# Fitting a minibinder to the loops of a flavodoxin

How does a small helical protein grip a surface that mixes carboxylates with exposed aromatic rings? This site on flavodoxin from Alteribacter is largely loops, rich in aspartate and glutamate, with tyrosine, tryptophan and methionine among them. A binder has to replace the water around those charges while fitting the nonpolar groups between them.

Target sequence: MMRCGIIFVSMSGNTEDIADMIAAEVKNRDSSAVVEKHEMDEIEAGELSGFDVIFLGSYTWGDGDLPYEAEDFYEELEDVDLSGKAIGVFGSGDRDYPHFCSAVDMFAERAEKQGARTMLSNVKVELAPDTEEDEEQIRKLVKDCMKSLVTP

Starting binder, 66 residues: MLTYEERREKNAVPLTPEQEEKTRRKFERLFRRRFPGPQFTEETRREQLEAAEAYLEYARQHPAQV

Structure prediction before any mutation:
Amino acid sequence: MMRCGIIFVSMSGNTEDIADMIAAEVKNRDSSAVVEKHEMDEIEAGELSGFDVIFLGSYTWGDGDLPYEAEDFYEELEDVDLSGKAIGVFGSGDRDYPHFCSAVDMFAERAEKQGARTMLSNVKVELAPDTEEDEEQIRKLVKDCMKSLVTP
Amino acid sequence: MLTYEERREKNAVPLTPEQEEKTRRKFERLFRRRFPGPQFTEETRREQLEAAEAYLEYARQHPAQV
């Protein structure tokens, strides 16, 4: 039975909306999957080892920075071995600011450094995920992560 | 099909009081993790409250970003 962890930070709900869409698509593709959603300040990075597929989500603050709520979790990731894990990364951003969705890139790079299988299809959404293109990106990320696990 | 400005207005909804209070609680929890127990003085508490309010003030002016 596949265990899926969705770990995120969101203030206004844009990134949480992506997390909800991911959870629904995971269940749509595997109705027996165990899906847990956790905010980053409510879980330690070491608990990621209990999941088979992981989605990490963060909005981007200021001019390309991690939001405060994500900083400790991001630092903790350096001490977690993610070998054998499929990790998708997502986030909402605002193209009016420099370094659009750089938090997505930061989490993806660190996860890969810790041994995770990361995706070329990580999701960067402008504003809320309310377009057909946004929905397609999210479905593709979930598909790619779940395919990465299934290599019989 | 909405223009960029229309999408921005639709999706830049102000934070609710509940969202703001949740953010303050997250700040306090995370701040206490960095300054545990006896290190969490009245001065540290005041600094934490000021930092959280400054963060929320920025977010109110940039709702599409957060």

All structures and outcomes here are computed rather than measured, so real binding may differ. Each trial modifies the best design so far, and its substitutions are kept only where stated. Numbered residues are the binder's unless attributed to the target.

## The first loop and the second helix

Trial 1 puts tyrosine in place of Leu15, and the predicted effect is strongly negative. Leucine rests against the target's Met11 and Ser12, whereas the variant cannot be placed on the target with confidence. The ring may suit this spot poorly, but there are no reliable new contacts to inspect.

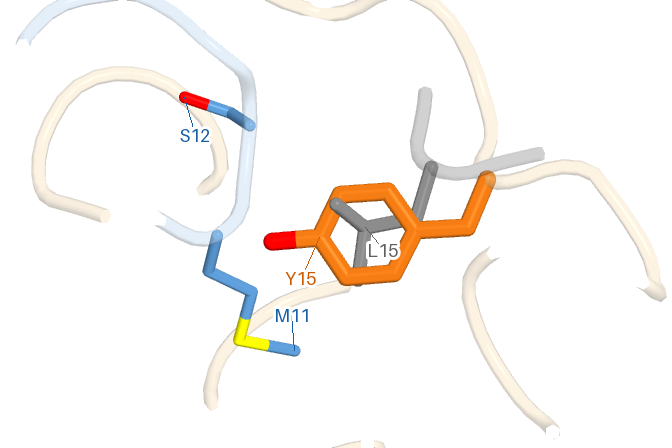
Tyrosine in place of Leu15 by target Met11 and Ser12, with the old side chain gray, the new one orange and target residues blue. Here and below, any dashes link polar atoms that lie close in one sampled model; only those that persist from model to model count as bonds in the text.

With aspartate in place of Phe31 and asparagine in place of Arg33, trial 2 is a poorer predicted binder. Asp31 hydrogen-bonds to target Tyr68, which phenylalanine only grazed, but Asn33 loses arginine's hydrogen bond to the backbone of target Asp41. Both substitutions make the binder more negative, plausibly a liability against an acidic surface.

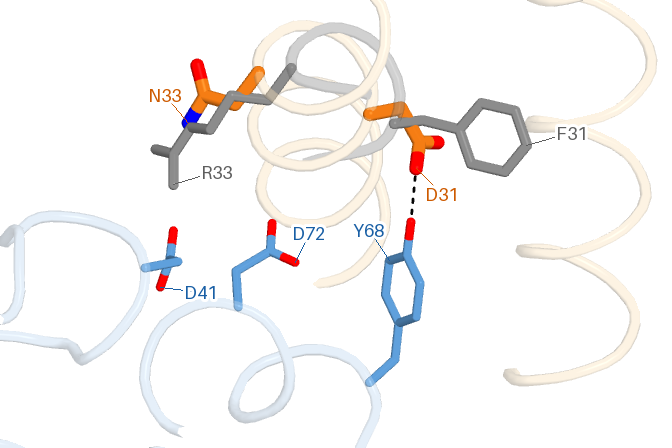
Aspartate at 31 and asparagine at 33, with target Asp41, Tyr68 and Asp72.

Trial 3, arginine in place of Lys26 and asparagine in place of Ala64, is superior by the score. Arg26 retains lysine's contacts with target Glu39 and Asp41, adding a salt bridge to target Glu69 and a hydrogen bond to the target's Ser10 backbone. Its broad guanidinium group can serve several acceptors at once. Asn64 settles against target Leu127, which alanine hardly reached. Either could be responsible, and both enter the best design so far.

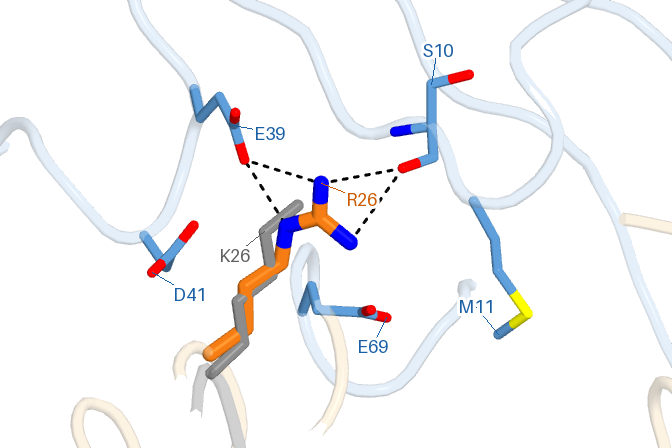
Arginine in place of Lys26, with target Ser10, Met11, Glu39, Asp41 and Glu69.

## Along the acidic patches

In trial 4, phenylalanine in place of Tyr4 and glutamine in place of Asn64 make the design much less likely to bind, by the model. Phe4 still lies against target Glu126 but lacks the hydroxyl that bonded to target Asp96, while Gln64 stays on target Leu127. So modest a change in contacts hardly explains so large a fall.

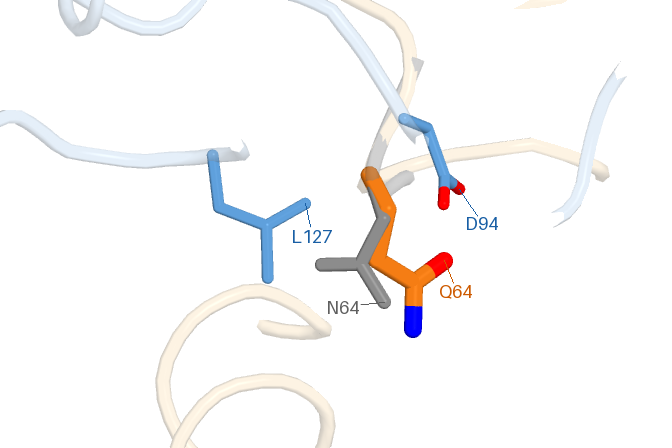
Glutamine in place of Asn64, with target Asp94 and Leu127.

Trial 5 has isoleucine in place of Arg7, lysine in place of Phe27 and glutamine in place of Arg34, and is far inferior by the score. No dependable pose emerges. Arg7 had paired with target Asp130 and bonded to the target's backbone at Glu126 and Ala128; Phe27 had covered target Tyr68; Arg34 had paired with target Glu71 and Asp72. Any of these losses could matter.

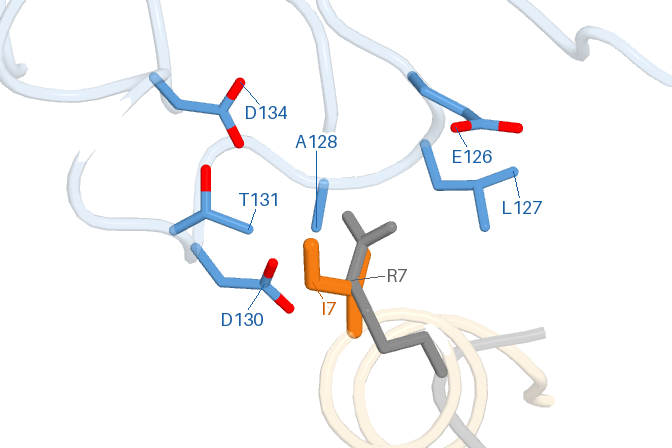
Isoleucine at 7, laid onto the earlier pose, with target Glu126, Leu127, Ala128, Asp130, Thr131 and Asp134.

The predicted effect of trial 6, valine in place of Arg8 and lysine in place of Leu30, is negative. Valine gives up salt bridges to target Asp94 and Asp96 and merely brushes target Leu127. Lys30 leaves leucine's seat on target Asp41 and Glu69 for target Tyr68, Glu71 and Asp72. Its new salt bridges apparently do not offset the losses, which include Tyr4's bond to target Asp96.

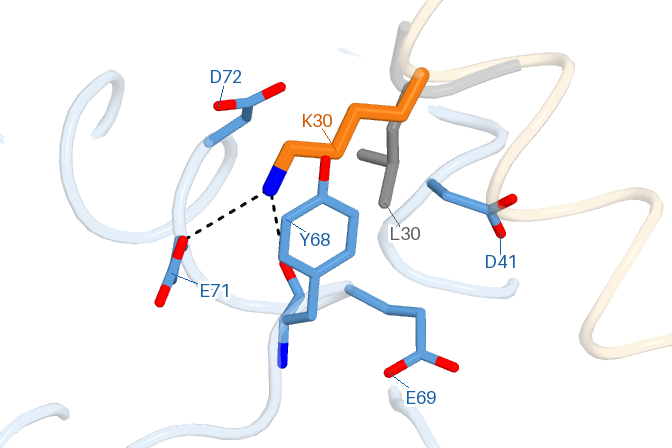
Lysine in place of Leu30, with target Asp41, Tyr68, Glu69, Glu71 and Asp72.

## The first loop, the first helix and the tail

Trial 7 again puts tyrosine in place of Leu15, now alongside Arg26 and Asn64, and gives a far poorer predicted binder. Tyrosine touches target Met11 and Ser12 as leucine did, but Gln19 loses its hydrogen bond to the backbone of that serine and Tyr55 stops packing against target Tyr68. The ring perhaps disturbs the surrounding fit.

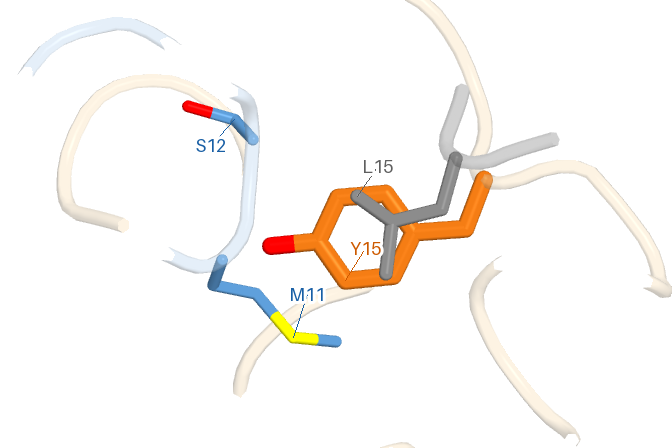
Tyrosine in place of Leu15, with target Met11 and Ser12.

Lysine in place of Arg8, aspartate in place of Gln39 and leucine in place of Asn64 leave trial 8 inferior by the score. Lysine keeps the salt bridge to target Asp96 but not to target Asp94, against which Leu64 now packs while still touching target Leu127. Position 39 makes no lasting contact in either form. Offering a carboxylate hydrocarbon instead of a countercharge may be the cost.

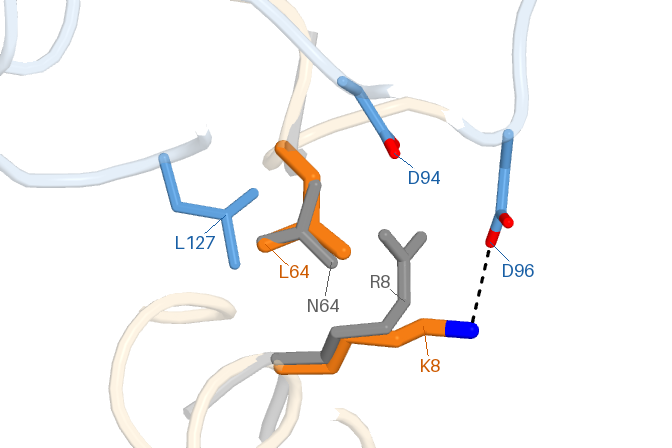
Lysine at 8 and leucine at 64, with target Asp94, Asp96 and Leu127.

Trial 9 combines glutamine in place of Arg8, leucine in place of Phe27 and glutamate in place of Asn64, with a strongly negative predicted effect. The pose becomes uncertain. The charge that paired with target Asp94 and Asp96 is gone, as is the ring on target Tyr68, and Glu64 could be repelled by target Asp94.

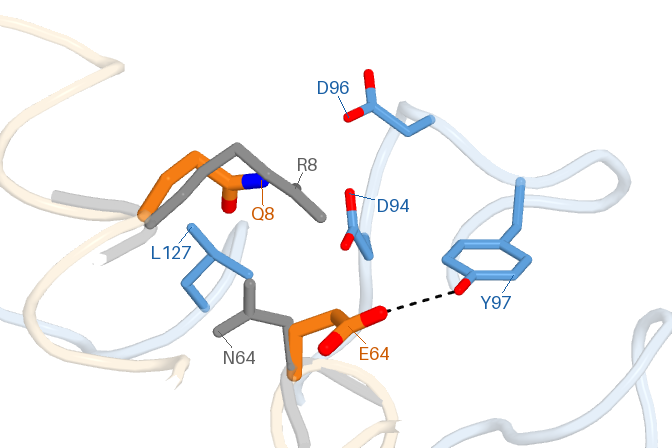
Glutamate at 64 and glutamine at 8, with target Asp94, Asp96, Tyr97 and Leu127.

With glycine in place of both Arg8 and Arg33, trial 10 is far less likely to bind, by the model, and no trustworthy complex results. Glycine can supply neither the salt bridges to target Asp94 and Asp96 nor the bond to the target's Asp41 backbone. Its flexibility may also loosen both helices.

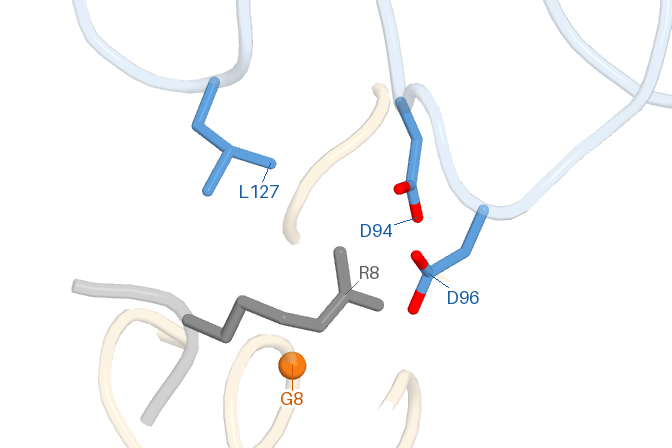
Glycine at 8, laid onto the earlier pose, with target Asp94, Asp96 and Leu127.

Trial 11 introduces alanine in place of Arg7, proline in place of Asn64 and valine in place of Gln65, making a much poorer predicted binder. Again the placement is unreliable. Alanine cannot pair with target Asp130, and valine lacks the amide of Gln65, which bonded to the target's Gly62 backbone while lying against its Trp61 and Tyr97. Proline could also redirect the tail.

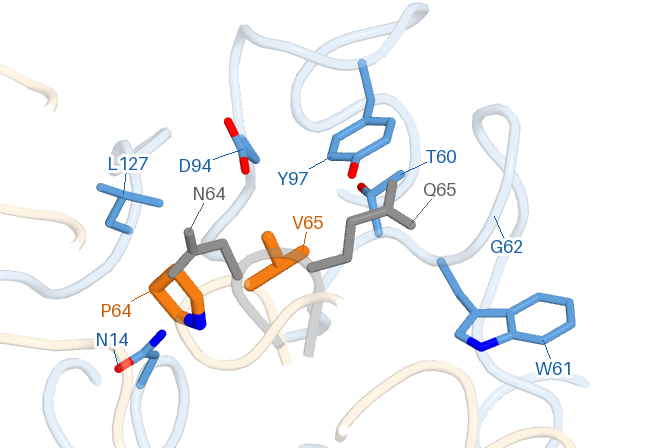
Valine at 65 and proline at 64, with target Asn14, Thr60, Trp61, Gly62, Asp94, Tyr97 and Leu127.

For trial 12, histidine in place of Leu15, the predicted effect is negative. Histidine stays on target Met11 and trades packing against target Ser12 for a hydrogen bond. Meanwhile Gln19 and Val66 lose hydrogen bonds to that serine, and Arg26 loses its bond to target Ser10. As with tyrosine, a ring here seems to unsettle its neighbours.

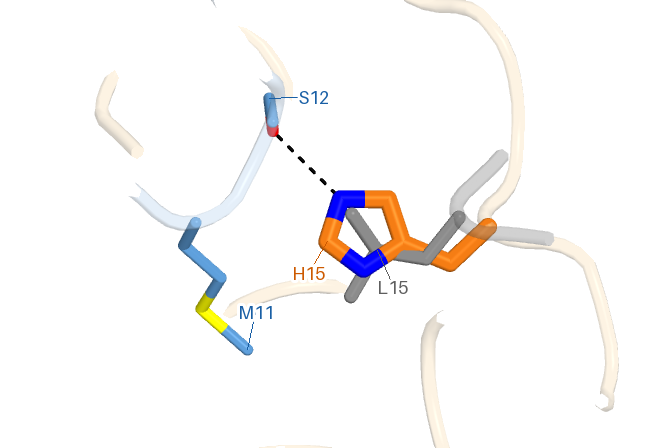
Histidine in place of Leu15, with target Met11 and Ser12.

## The tail and the third helix

Phenylalanine in place of Asn64 makes trial 13 less likely to bind, by the model. The ring reaches target Asp94 as well as target Leu127, but Tyr58 loses its bond to the target's Gly62 backbone and Gln65 comes off target Trp61. The added bulk may displace the tail.

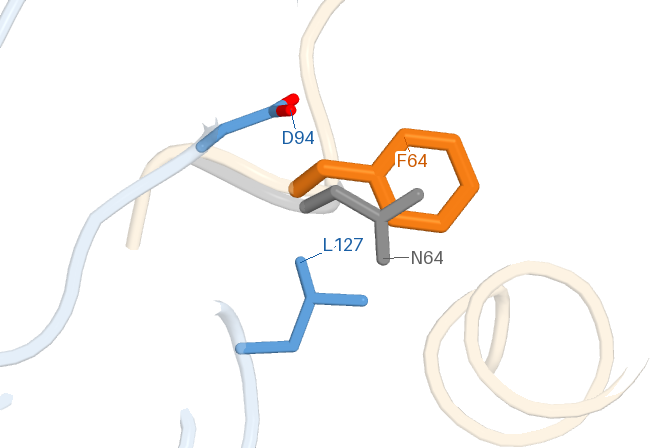
Phenylalanine in place of Asn64, with target Asp94 and Leu127.

Trial 14, asparagine in place of Gln65, yields a better predicted binder. The amide, one methylene shorter, keeps the contacts with the target's Trp61, Tyr97 and Gly62 backbone, and also packs against its Asp94. A snugger fit may outweigh the contacts that Tyr55 and Val66 shed. This lone substitution joins the best design so far.

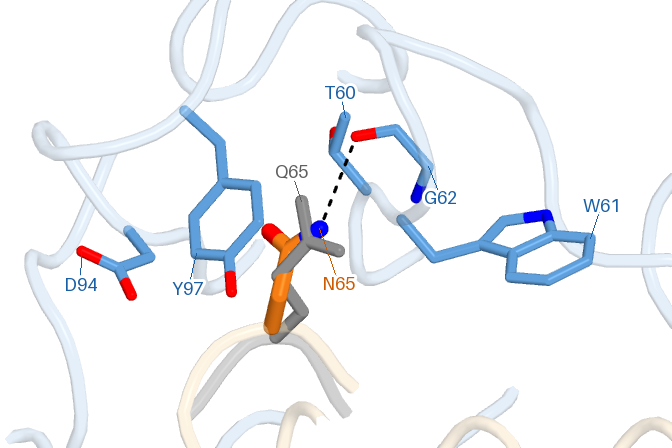
Asparagine in place of Gln65, with target Thr60, Trp61, Gly62, Asp94 and Tyr97.

Trial 15 carries lysine in place of Arg26, valine in place of Ala59 and arginine in place of Val66, and is inferior by the score. Lys26 retains target Glu39 and Asp41 but gives up Ser10 and Glu69 on the target. Val59 packs against target Met11, which alanine only skimmed, while Arg66 leaves that methionine and touches target Ser12 without valine's backbone hydrogen bond. Added positive charge seems no substitute for fit.

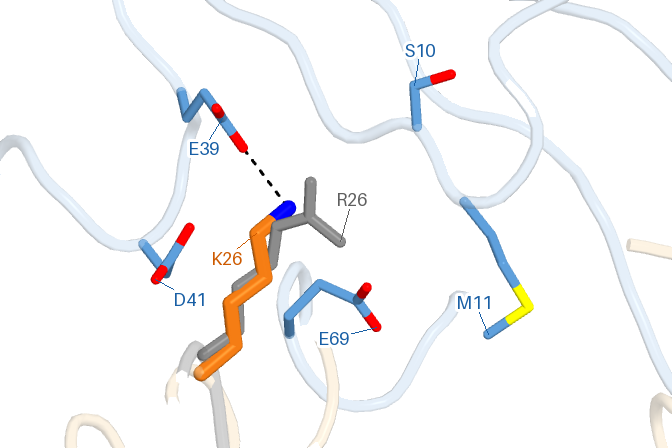
Lysine in place of Arg26, with target Ser10, Met11, Glu39, Asp41 and Glu69.

Valine in place of Thr44, with isoleucine in place of both Tyr58 and Val66, gives trial 16 a positive predicted effect. Ile66 extends valine's contact with target Met11 to the target's Ser12 and Trp61, and gains a backbone-to-backbone bond with the serine. Ile58 stays on target Trp61 but loses tyrosine's bond to target Gly62; position 44 has no stable target contact before or after. Fuller nonpolar packing is a plausible cause, though no substitution is isolated. All three pass into the best design so far.

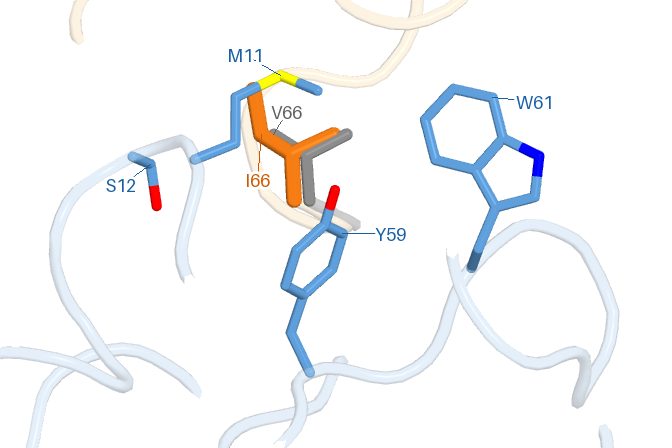
Isoleucine in place of Val66, with target Met11, Ser12, Tyr59 and Trp61.

## Amides on the first and third helices

In trial 17, glutamine in place of Asn11 is far inferior by the score. Both amides hydrogen-bond to target Asn14 and lie against target Leu127, so the local contacts offer no explanation. Elsewhere, Arg7 loses a salt bridge to target Glu126 and Asn65 leaves target Asp94, suggesting that the extra length shifts the binder.

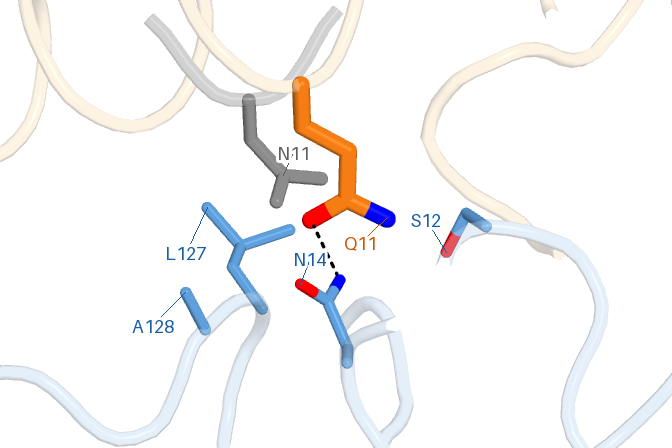
Glutamine in place of Asn11, with target Ser12, Asn14, Leu127 and Ala128.

With methionine in place of Gln48, trial 18 is about as likely to bind as before, by the model. Neither side chain holds a contact with the target, and although Phe31 slips off target Tyr68, that seems to cost little. Gln48 stays.

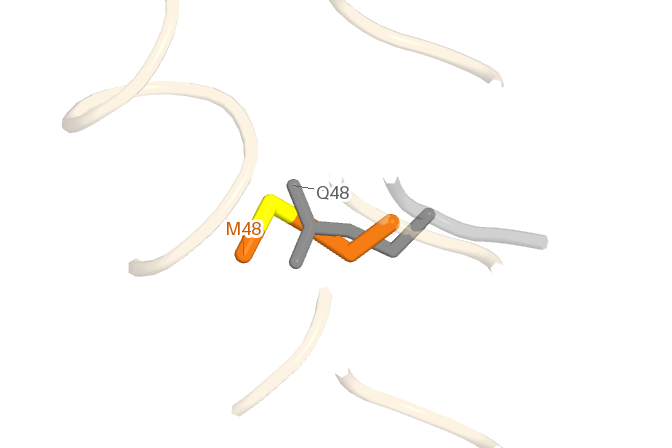
Methionine in place of Gln48, with no target residue close enough to be drawn.

## The whole interface

The overall best is the design from trial 16, carrying Arg26, Val44, Ile58, Asn64, Asn65 and Ile66. It is a far better predicted binder than the start, with a confidently modelled interface.

Final sequence: MLTYEERREKNAVPLTPEQEEKTRRRFERLFRRRFPGPQFTEEVRREQLEAAEAYLEIARQHPNNI

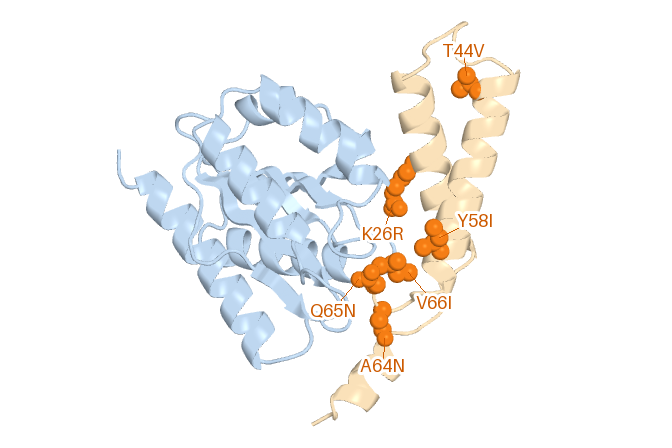
The final complex, with the target pale blue, the binder pale orange and side chains that differ from the start as orange spheres.

The predictions favor arginines facing the target's carboxylates: Arg7 at its Glu126 and Asp130, Arg8 at its Asp94 and Asp96, Arg26 at its Glu39, Arg29 at its Asp41 and Glu42, and Arg34 at its Asp72. Arg33 and Tyr4 supply further hydrogen bonds. These positions were changed only in combinations, and Arg29 never, so their individual worth is uncertain.

Between the charges, the model favors nonpolar cover: Leu15, Ala59 and Ile66 around target Met11, Tyr55 and Ile58 on target Trp61, and Phe27 and Leu30 on target Tyr68. The clearest single-substitution evidence favors leucine over tyrosine or histidine at 15, asparagine over glutamine at 11 and 65, and asparagine over phenylalanine at 64. On these predictions, avoid rings at 15 and 64 and longer amides at 11 and 65, and be wary of removing interface arginines or adding acidic side chains near the target's own.